The site on this target, an isochorismatase-like domain-containing protein from Darwinula stevensoni, posed a problem of mixed chemistry. Methionines and aromatic rings, which are generally best shielded from water, lay among charged side chains and backbone groups that need either water or a hydrogen-bond partner. A 66-residue minibinder had to accommodate both.

Target sequence: MARKYALLVIDMQHRFRGMAESMGIIPRVVKLVKHCHEMGVPVVFTQHHDVRGSGSKVLEWWNDPIIKGSEDWELLPEMKEVLDPEKDIRIQEKTKYDSFFKTELEEELRSLGVNAVVVVGAMTNLCCETTARSAFCRDFDVVFLEDGNATMDAKYHEATLLNLGVGFAKIMTAAECENIFQ

Starting binder sequence: MSKFKRVFLESQLSQFKDALEKNRGDAEKQRAAYEKLRAILKDWLGDDFPEAERRLNAVYRKYGDV

Predicted structure:
């Protein structure tokens, strides 16, 4: 069966700008989104938020909620500039690291005939890794971009790449990834 | 400063210390690493930047080639 890809742009929100800049992923993600649009590859943007009083362990752990509608919650300006409001999918009800958990993500992907995902965004070892593992367990092929994800520390990033590459995902650069959509 | 920003700052300061040690004898590379991180912290931390800058400068003074 031929692979039909979607690009998953994970939580490229203002809260995560510091690490996205520190690892230089913003221009690479912008370029890749534009390429996906040119190639007719579906693009999904996720946005994480927290709900006070929900009992969420993510909220409990950080005690620093991202409030839906706040500045921290908003997509980075660079993402807003390239987002196609007519074609791109927005997953805005995400409240856990896993972008699939209690969201419409799987249903949206299946309705488009997608069977493979490319993961970029923030944070490599949290939302990005959890989403990659969840996609694999839902029988999607997974591509995880080594230079398209960012986190707080290079050692966490490297650990994720090592572990995902063993049994969950094909690890690629953004440049290599541009060639798989033929 | 929020817990999230504090964890990020601690990780970045640790990596900066490592970069200073890796680049002993190369003050230009040390300065480039300093300026890159300082710019990120200034743009992102807003009112929390003065505290972050004091800590960044302390690491630079202690572990840099001067």
């Amino acid at each position: 069966m031929a692979r039909k890809y979607a690009l998953l742009v994970i939580d490229m929100q203002h809260r995560f700008r510091g690490m996205a800049e520190s690892m230089g992923i913003i221009p690479r993600v912008v370029k890749l989104v534009k390429h996906c649009h040119e190639m007719g590859v579906p693009v999904v943007f996720t946005q994480h938020h927290d709900v006070r009083g929900s009992g969420s362990k993510v909220l409990e752990w950080w005690n620093d909620p991202i409030i839906k509608g706040s500045e921290d919650w908003e997509l980075l300006p660079e993402m807003k500039e390239v987002l196609d409001p007519e074609k791109d999918i927005r997953i805005q009800e995400k409240t856990k690291y896993d972008s699939f958990f209690k969201t419409e993500l799987e249903e949206e992907l299946r309705s488009l005939g997608v069977n493979a995902v490319v993961v970029v965004g923030a944070m490599t070892n949290l939302c990005c890794e959890t989403t990659a593992r969840s996609a694999f367990c839902r029988d999607f092929d997974v591509v995880f971009l080594e230079d398209g994800n960012a986190t707080m520390d290079a050692k966490y990033h490297e650990a994720t790449l090592l572990n995902l590459g063993v049994g969950f995902a094909k690890i690629m650069t953004a440049a290599e990834c541009e060639n798989i959509f033929q | 400063m929020s817990k999230f920003k504090r964890v990020f700052l601690e990780s970045q300061l640790s990596q900066f210390k490592d970069a200073l040690e890796k680049n002993r004898g190369d003050a230009e590379k040390q300065r480039a690493a300093y300026e890159k991180l300082r710019a990120i912290l200034k743009d992102w931390l807003g009112d929390d930047f003065p505290e972050a800058e004091r800590r960044l400068n302390a690491v630079y003074r202690k572990y840099g080639d001067v």

All structures here came from models, and every effect on binding was predicted from those models rather than measured.

In the starting design, the binder's first helix laid F4, V7 and F8 against a patch that included target M19 and M152, while Q12 and Q15 hydrogen-bonded to the M152 backbone. From the second helix, binder I40 and W44 met the target around G18. Each variant was built on the current lead, initially this starting design, and compared with it.

## Variant 1: F4→Y

Upon the F4→Y mutation, the complex was predicted to form less readily. Binder F4, in the first helix, had nestled among target R15, F16, M19, M123 and M152. Tyrosine lost F16 and M19 and met W62 and D64 instead. The added hydroxyl may have been hard to accommodate in this largely nonpolar pocket.

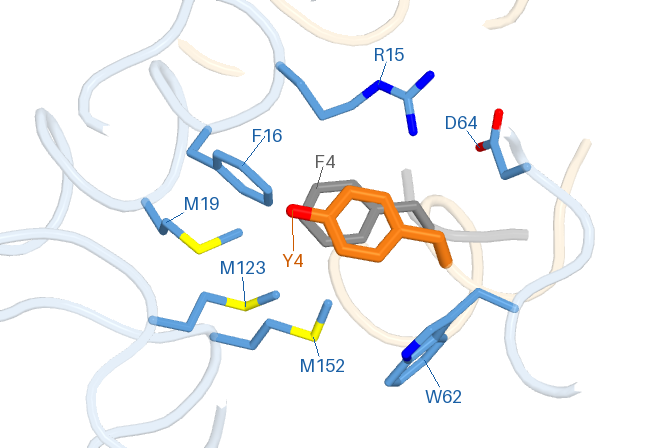
Binder F4→Y with target R15, F16, M19, W62, D64, M123 and M152, showing the old side chain in gray, the new one in orange and target residues in blue. Each close-up shows one of several predicted models, with close polar atoms joined by dashes; the text follows the consensus of the predictions, so the two can differ.

## Variant 2: Q12→A

The Q12→A variant was computed to bind more loosely than the current lead. Binder Q12, two helical turns beyond F4, had hydrogen-bonded to the backbone of target M152, which alanine's methyl group cannot do. The variant could not be placed with confidence, so the loss of that bond was only a plausible explanation.

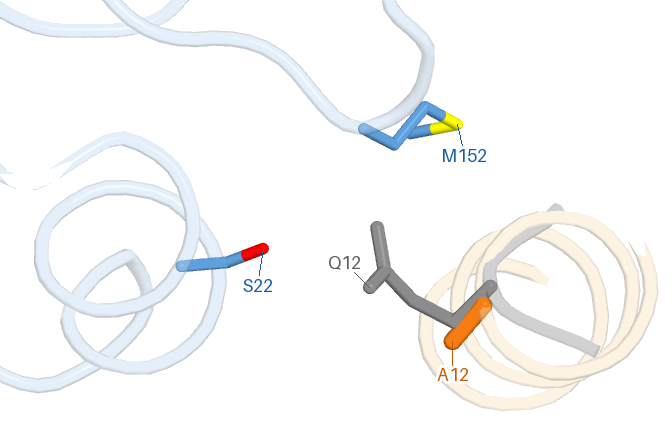
Binder Q12→A with target S22 and M152.

## Variant 3: K36→D

The K36→D mutation compromised predicted affinity. Binder K36, in the second helix, had only grazed target S22, and aspartate made no lasting contact. Elsewhere, binder W44 gained a bond to the target R15 backbone, but K3 lost its bond to target W61, and F8 and I40 lost contact with target G18 and E21, respectively. A negative charge in the neighborhood of E21 may have unsettled the fit.

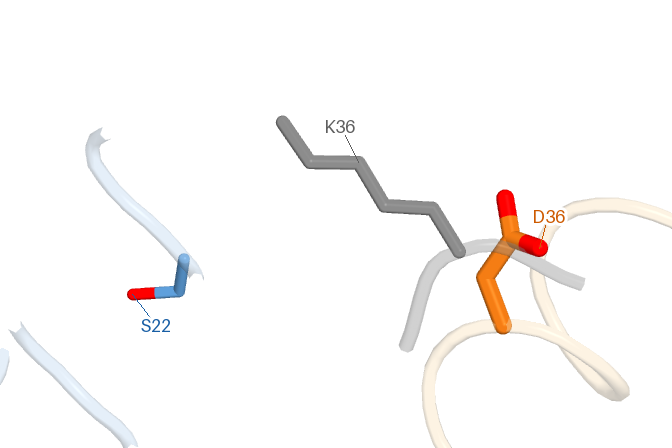
Binder K36→D with target S22.

## Variant 4: K5→Y

With K5→Y, the modelled complex formed far more readily. Binder K5, in the first helix, had made no consistent contact, whereas tyrosine both lay against target R15 and hydrogen-bonded to it. An aromatic ring suits arginine's flat guanidinium group, and the hydroxyl offers a polar partner, while lysine brings only a like charge. Binder W44 also gained contact with target F16, and binder D43 no longer sat close to the similarly charged target E21. This variant became the current lead.

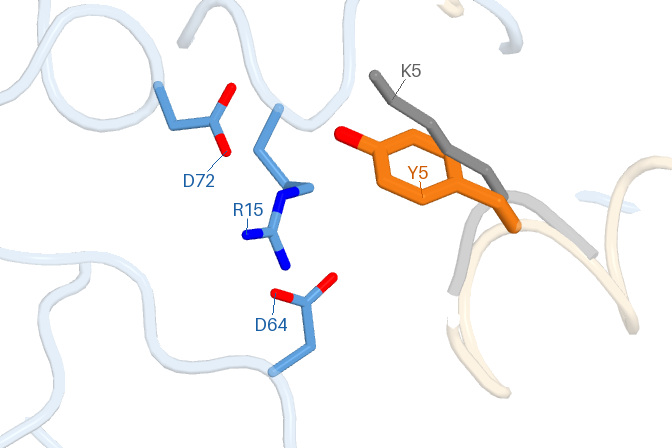
Binder K5→Y with target R15, D64 and D72.

## Variant 5: Q12→E

The Q12→E variant was expected to bind less tightly than the current lead, in which binder Q12 hydrogen-bonded to both target S22 and the M152 backbone. Glutamate kept only the S22 bond. It has nearly glutamine's shape but lacks the amide NH₂, so it probably could not donate a hydrogen bond to a backbone carbonyl.

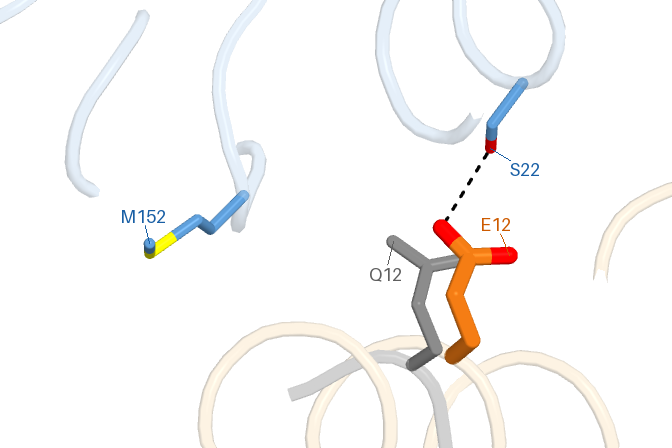
Binder Q12→E with target S22 and M152.

## Variant 6: F4→K

The F4→K mutation severely reduced predicted affinity. In the current lead, binder F4 was surrounded by target R15, F16, M19, W62, M123 and M152, but with lysine no reliable binding arrangement emerged. Burying a positive charge among nonpolar groups, next to an arginine, would presumably be costly.

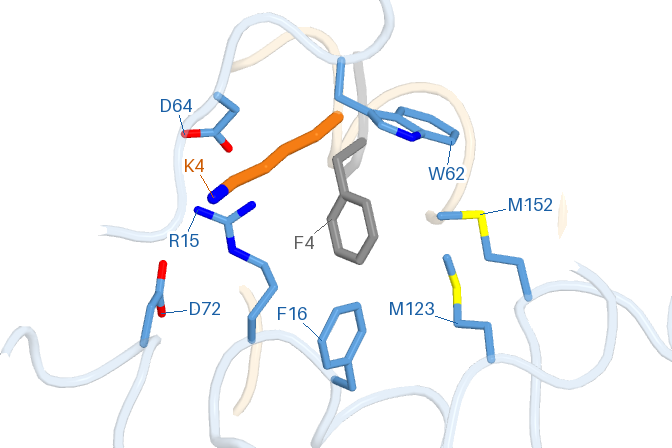
Binder F4→K, laid onto the earlier design's pose, with target R15, F16, W62, D64, D72, M123 and M152.

## Variant 7: K36→H

After K36→H, the complex was predicted to form about as readily as before. Lysine and histidine alike only brushed target E21 and S22. Together with the aspartate result, this suggested that the peripheral binder position did not need a full positive charge, though it might disfavor a negative one. The current lead kept K36.

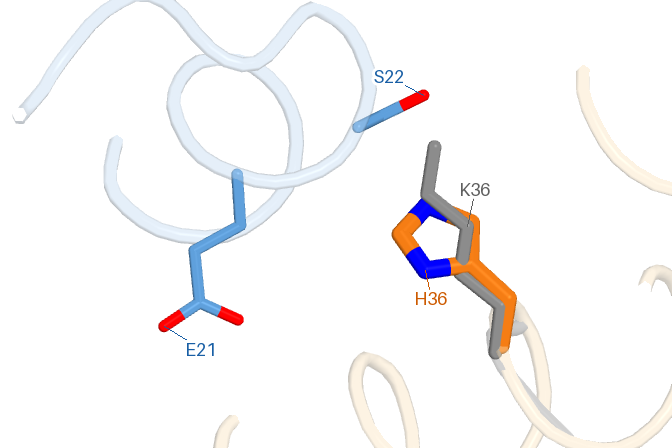
Binder K36→H with target E21 and S22.

## Variant 8: K3→M

The model rated K3→M a likely looser binder than the current lead. Binder K3, at the start of the first helix, had rested against target W62, and methionine touched both W61 and W62. However, binder Q12 lost its bond to the target M152 backbone. The extra nonpolar contact may have come with a shift of the helix that cost more than it gained.

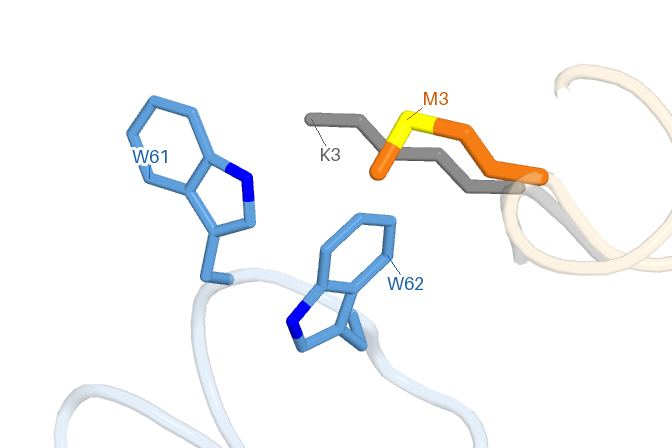
Binder K3→M with target W61 and W62.

## Variant 9: F4→Y

The F4→Y mutation, now made alongside Y5, sharply lowered computed affinity. This time tyrosine kept all of phenylalanine's target neighbors and added a hydrogen bond to the R15 backbone, but binder Y5 lost its own bond to R15. That exchange did not clearly account for so large a drop. As in the starting design, the pocket seemed to prefer a ring without a hydroxyl.

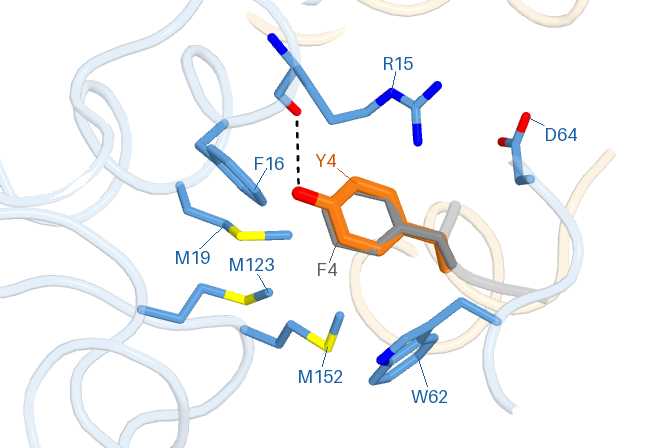
Binder F4→Y with target R15, F16, M19, W62, D64, M123 and M152.

## Variant 10: Q12→L

Upon Q12→L, the complex was predicted to form far less readily. Leucine leaned against target M19 but could make neither of glutamine's bonds, to S22 and the M152 backbone. Other contacts rearranged: binder F4 left target M19 and M123 for D64, K3 left target W62, F8 reached target M123, and Y5 bonded to target D72. All the replacements for Q12 lacked its side-chain donor, which may have held the first helix in register.

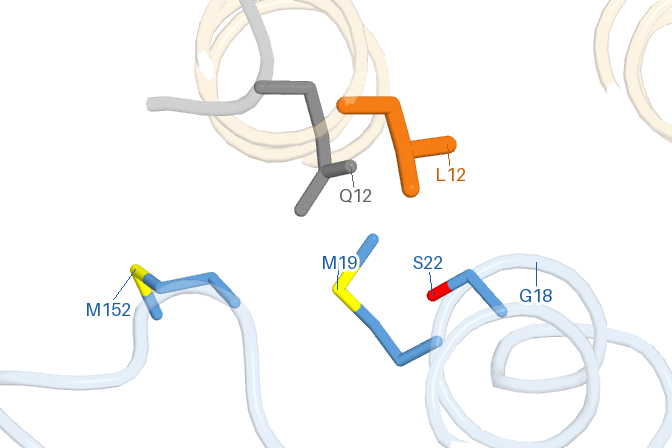
Binder Q12→L with target G18, M19, S22 and M152.

## Variant 11: Y5→F

The Y5→F variant came out looser than the current lead in the prediction. Binder Y5 had hydrogen-bonded to target R15 and lain against it, whereas phenylalanine made only glancing contact with R15 and D64. Because only the hydroxyl had been removed, that group appeared to matter both for the bond and for keeping the ring in place.

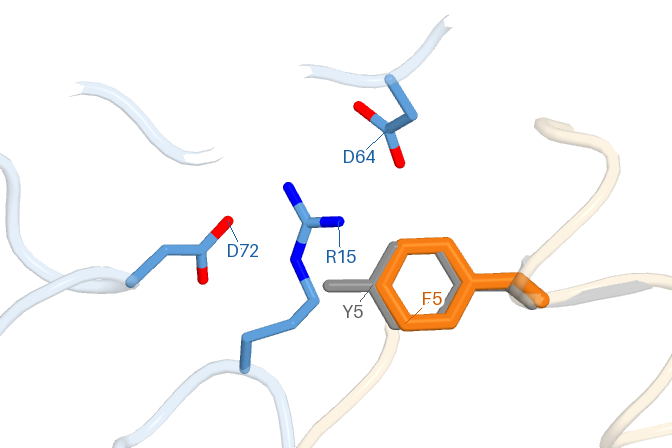
Binder Y5→F with target R15, D64 and D72.

## Variant 12: F8→L

The F8→L mutation greatly weakened predicted binding. Binder F8, a turn along from F4, had spanned target G18, M19 and M152, but leucine reached only M152. Binder F4 also lost target M19, Y5 no longer lay against target R15, and I40 lost target E21. Glycine leaves room on a helix surface for a broad ring, and leucine was probably too small to cover it.

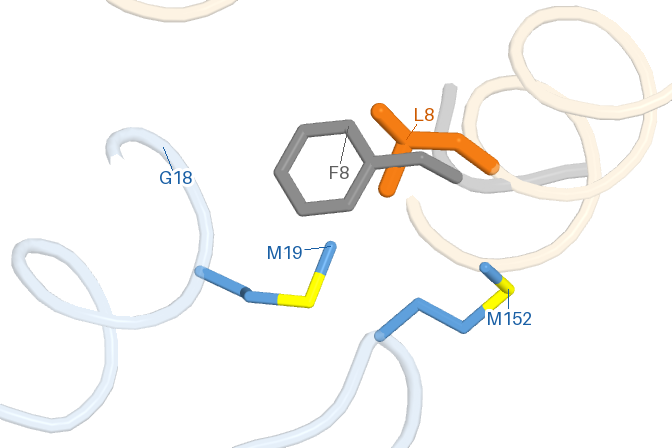
Binder F8→L with target G18, M19 and M152.

## Variant 13: F4→M

With F4→M, the computed complex formed less readily. Methionine retained phenylalanine's nonpolar target partners but lost R15. Binder Y5 and Q12 also lost their bonds to target R15 and the M152 backbone, respectively, and binder W44 lost target F16. A flexible chain could apparently occupy the pocket without bracing the interface as the rigid ring had.

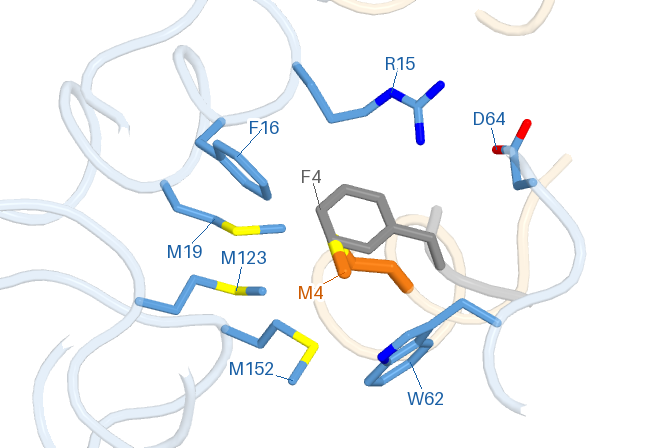
Binder F4→M with target R15, F16, M19, W62, D64, M123 and M152.

## Variant 14: W44→Y

The W44→Y variant was predicted to bind more tightly than the current lead. Binder W44, in the second helix, had covered the target from H14 through M19 and bonded to the backbones of H14 and R15. Tyrosine kept the R15 backbone bond and touched only R15, R17 and G18. Binder Y5 also stopped lying against target R15, and I40 lost target G18. These reduced contacts did not explain the gain, though the smaller ring may have fitted with less strain. This variant, carrying Y5 and Y44, became the current lead.

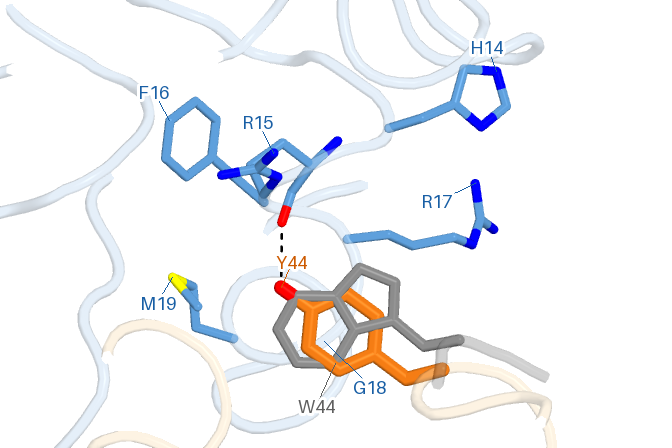
Binder W44→Y with target H14, R15, F16, R17, G18 and M19.

## Variant 15: F4→M

The F4→M mutation, now made alongside Y44, diminished expected affinity. Methionine kept target F16, M19, W62 and M123 but lost R15 and M152. Gains elsewhere, including binder Y5 settling against target R15 and S11 bonding to target D153, did not compensate. In both backgrounds methionine had missed R15, suggesting that the ring's contact with this arginine was useful.

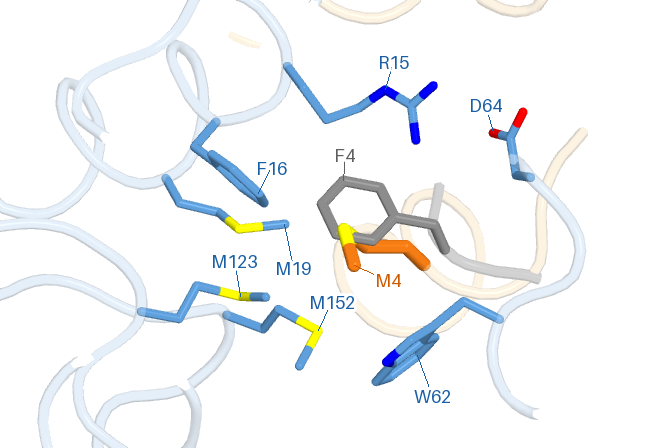
Binder F4→M with target R15, F16, M19, W62, D64, M123 and M152.

## Variant 16: F8→D

Following F8→D, the complex was predicted to form much less readily. Binder F8 had covered target G18, M19 and M152, and with aspartate the model found no dependable placement. Aspartate is small, like the leucine tried earlier, and probably added the penalty of a charge facing a nonpolar surface.

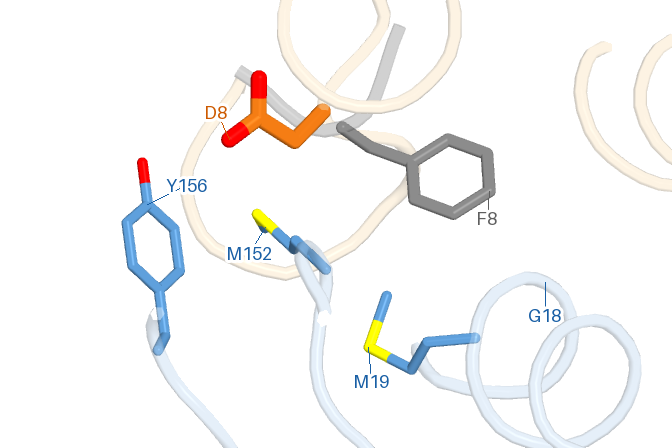
Binder F8→D, laid onto the earlier design's pose, with target G18, M19, M152 and Y156.

## Variant 17: K17→R

The K17→R variant was modelled as about on par with the current lead. Neither side chain at this position in the binder's first helix made sustained contact with the target, although binder I40 regained target G18. Exchanging one positive residue for another away from the interface seemed to matter little, and K17 was kept.

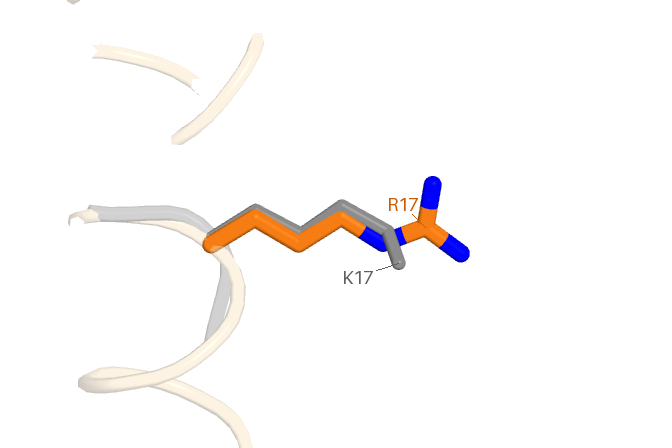
Binder K17→R, with no target residue close enough to be drawn.

## What the predictions favored

The best design overall was variant 14, which carried K5→Y + W44→Y. It had a confidently modelled interface and was predicted to bind far better than the starting design.

Final binder sequence: MSKFYRVFLESQLSQFKDALEKNRGDAEKQRAAYEKLRAILKDYLGDDFPEAERRLNAVYRKYGDV

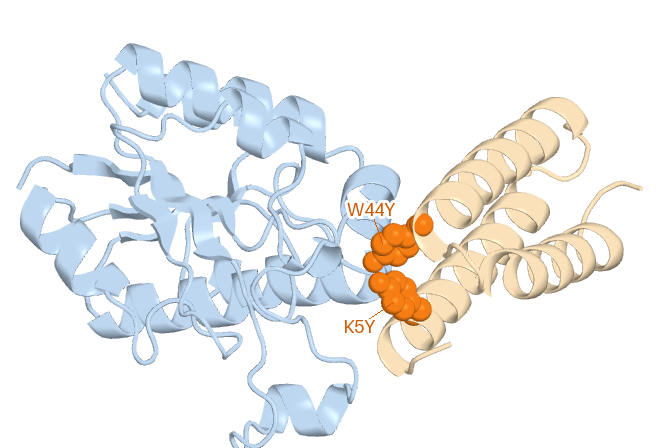
The whole final complex, with the target in pale blue, the binder in pale orange and the side chains that differ from the start as orange spheres.

At the center of the interface, the predictions favored phenylalanine at binder positions 4 and 8. F4 filled the pocket formed by target R15, F16, M19, W62, M123 and M152, while F8 covered G18, M19 and M152. Smaller or more flexible side chains fared worse at these positions, as did a hydroxyl at position 4, and charged replacements were strongly disfavored.

Around that core, the predictions favored specific polar partners: glutamine at binder position 12 for the target M152 backbone, tyrosine at position 5 for a hydrogen bond to target R15, and tyrosine over tryptophan at position 44, beside target R15, R17 and G18. At the edges, lysine was preferred to methionine at binder position 3, while positions 17 and 36 tolerated arginine and histidine, respectively. The modelled results argued against aspartate at position 36, and against trading the hydrogen bonds of Y5 or Q12 for nonpolar side chains.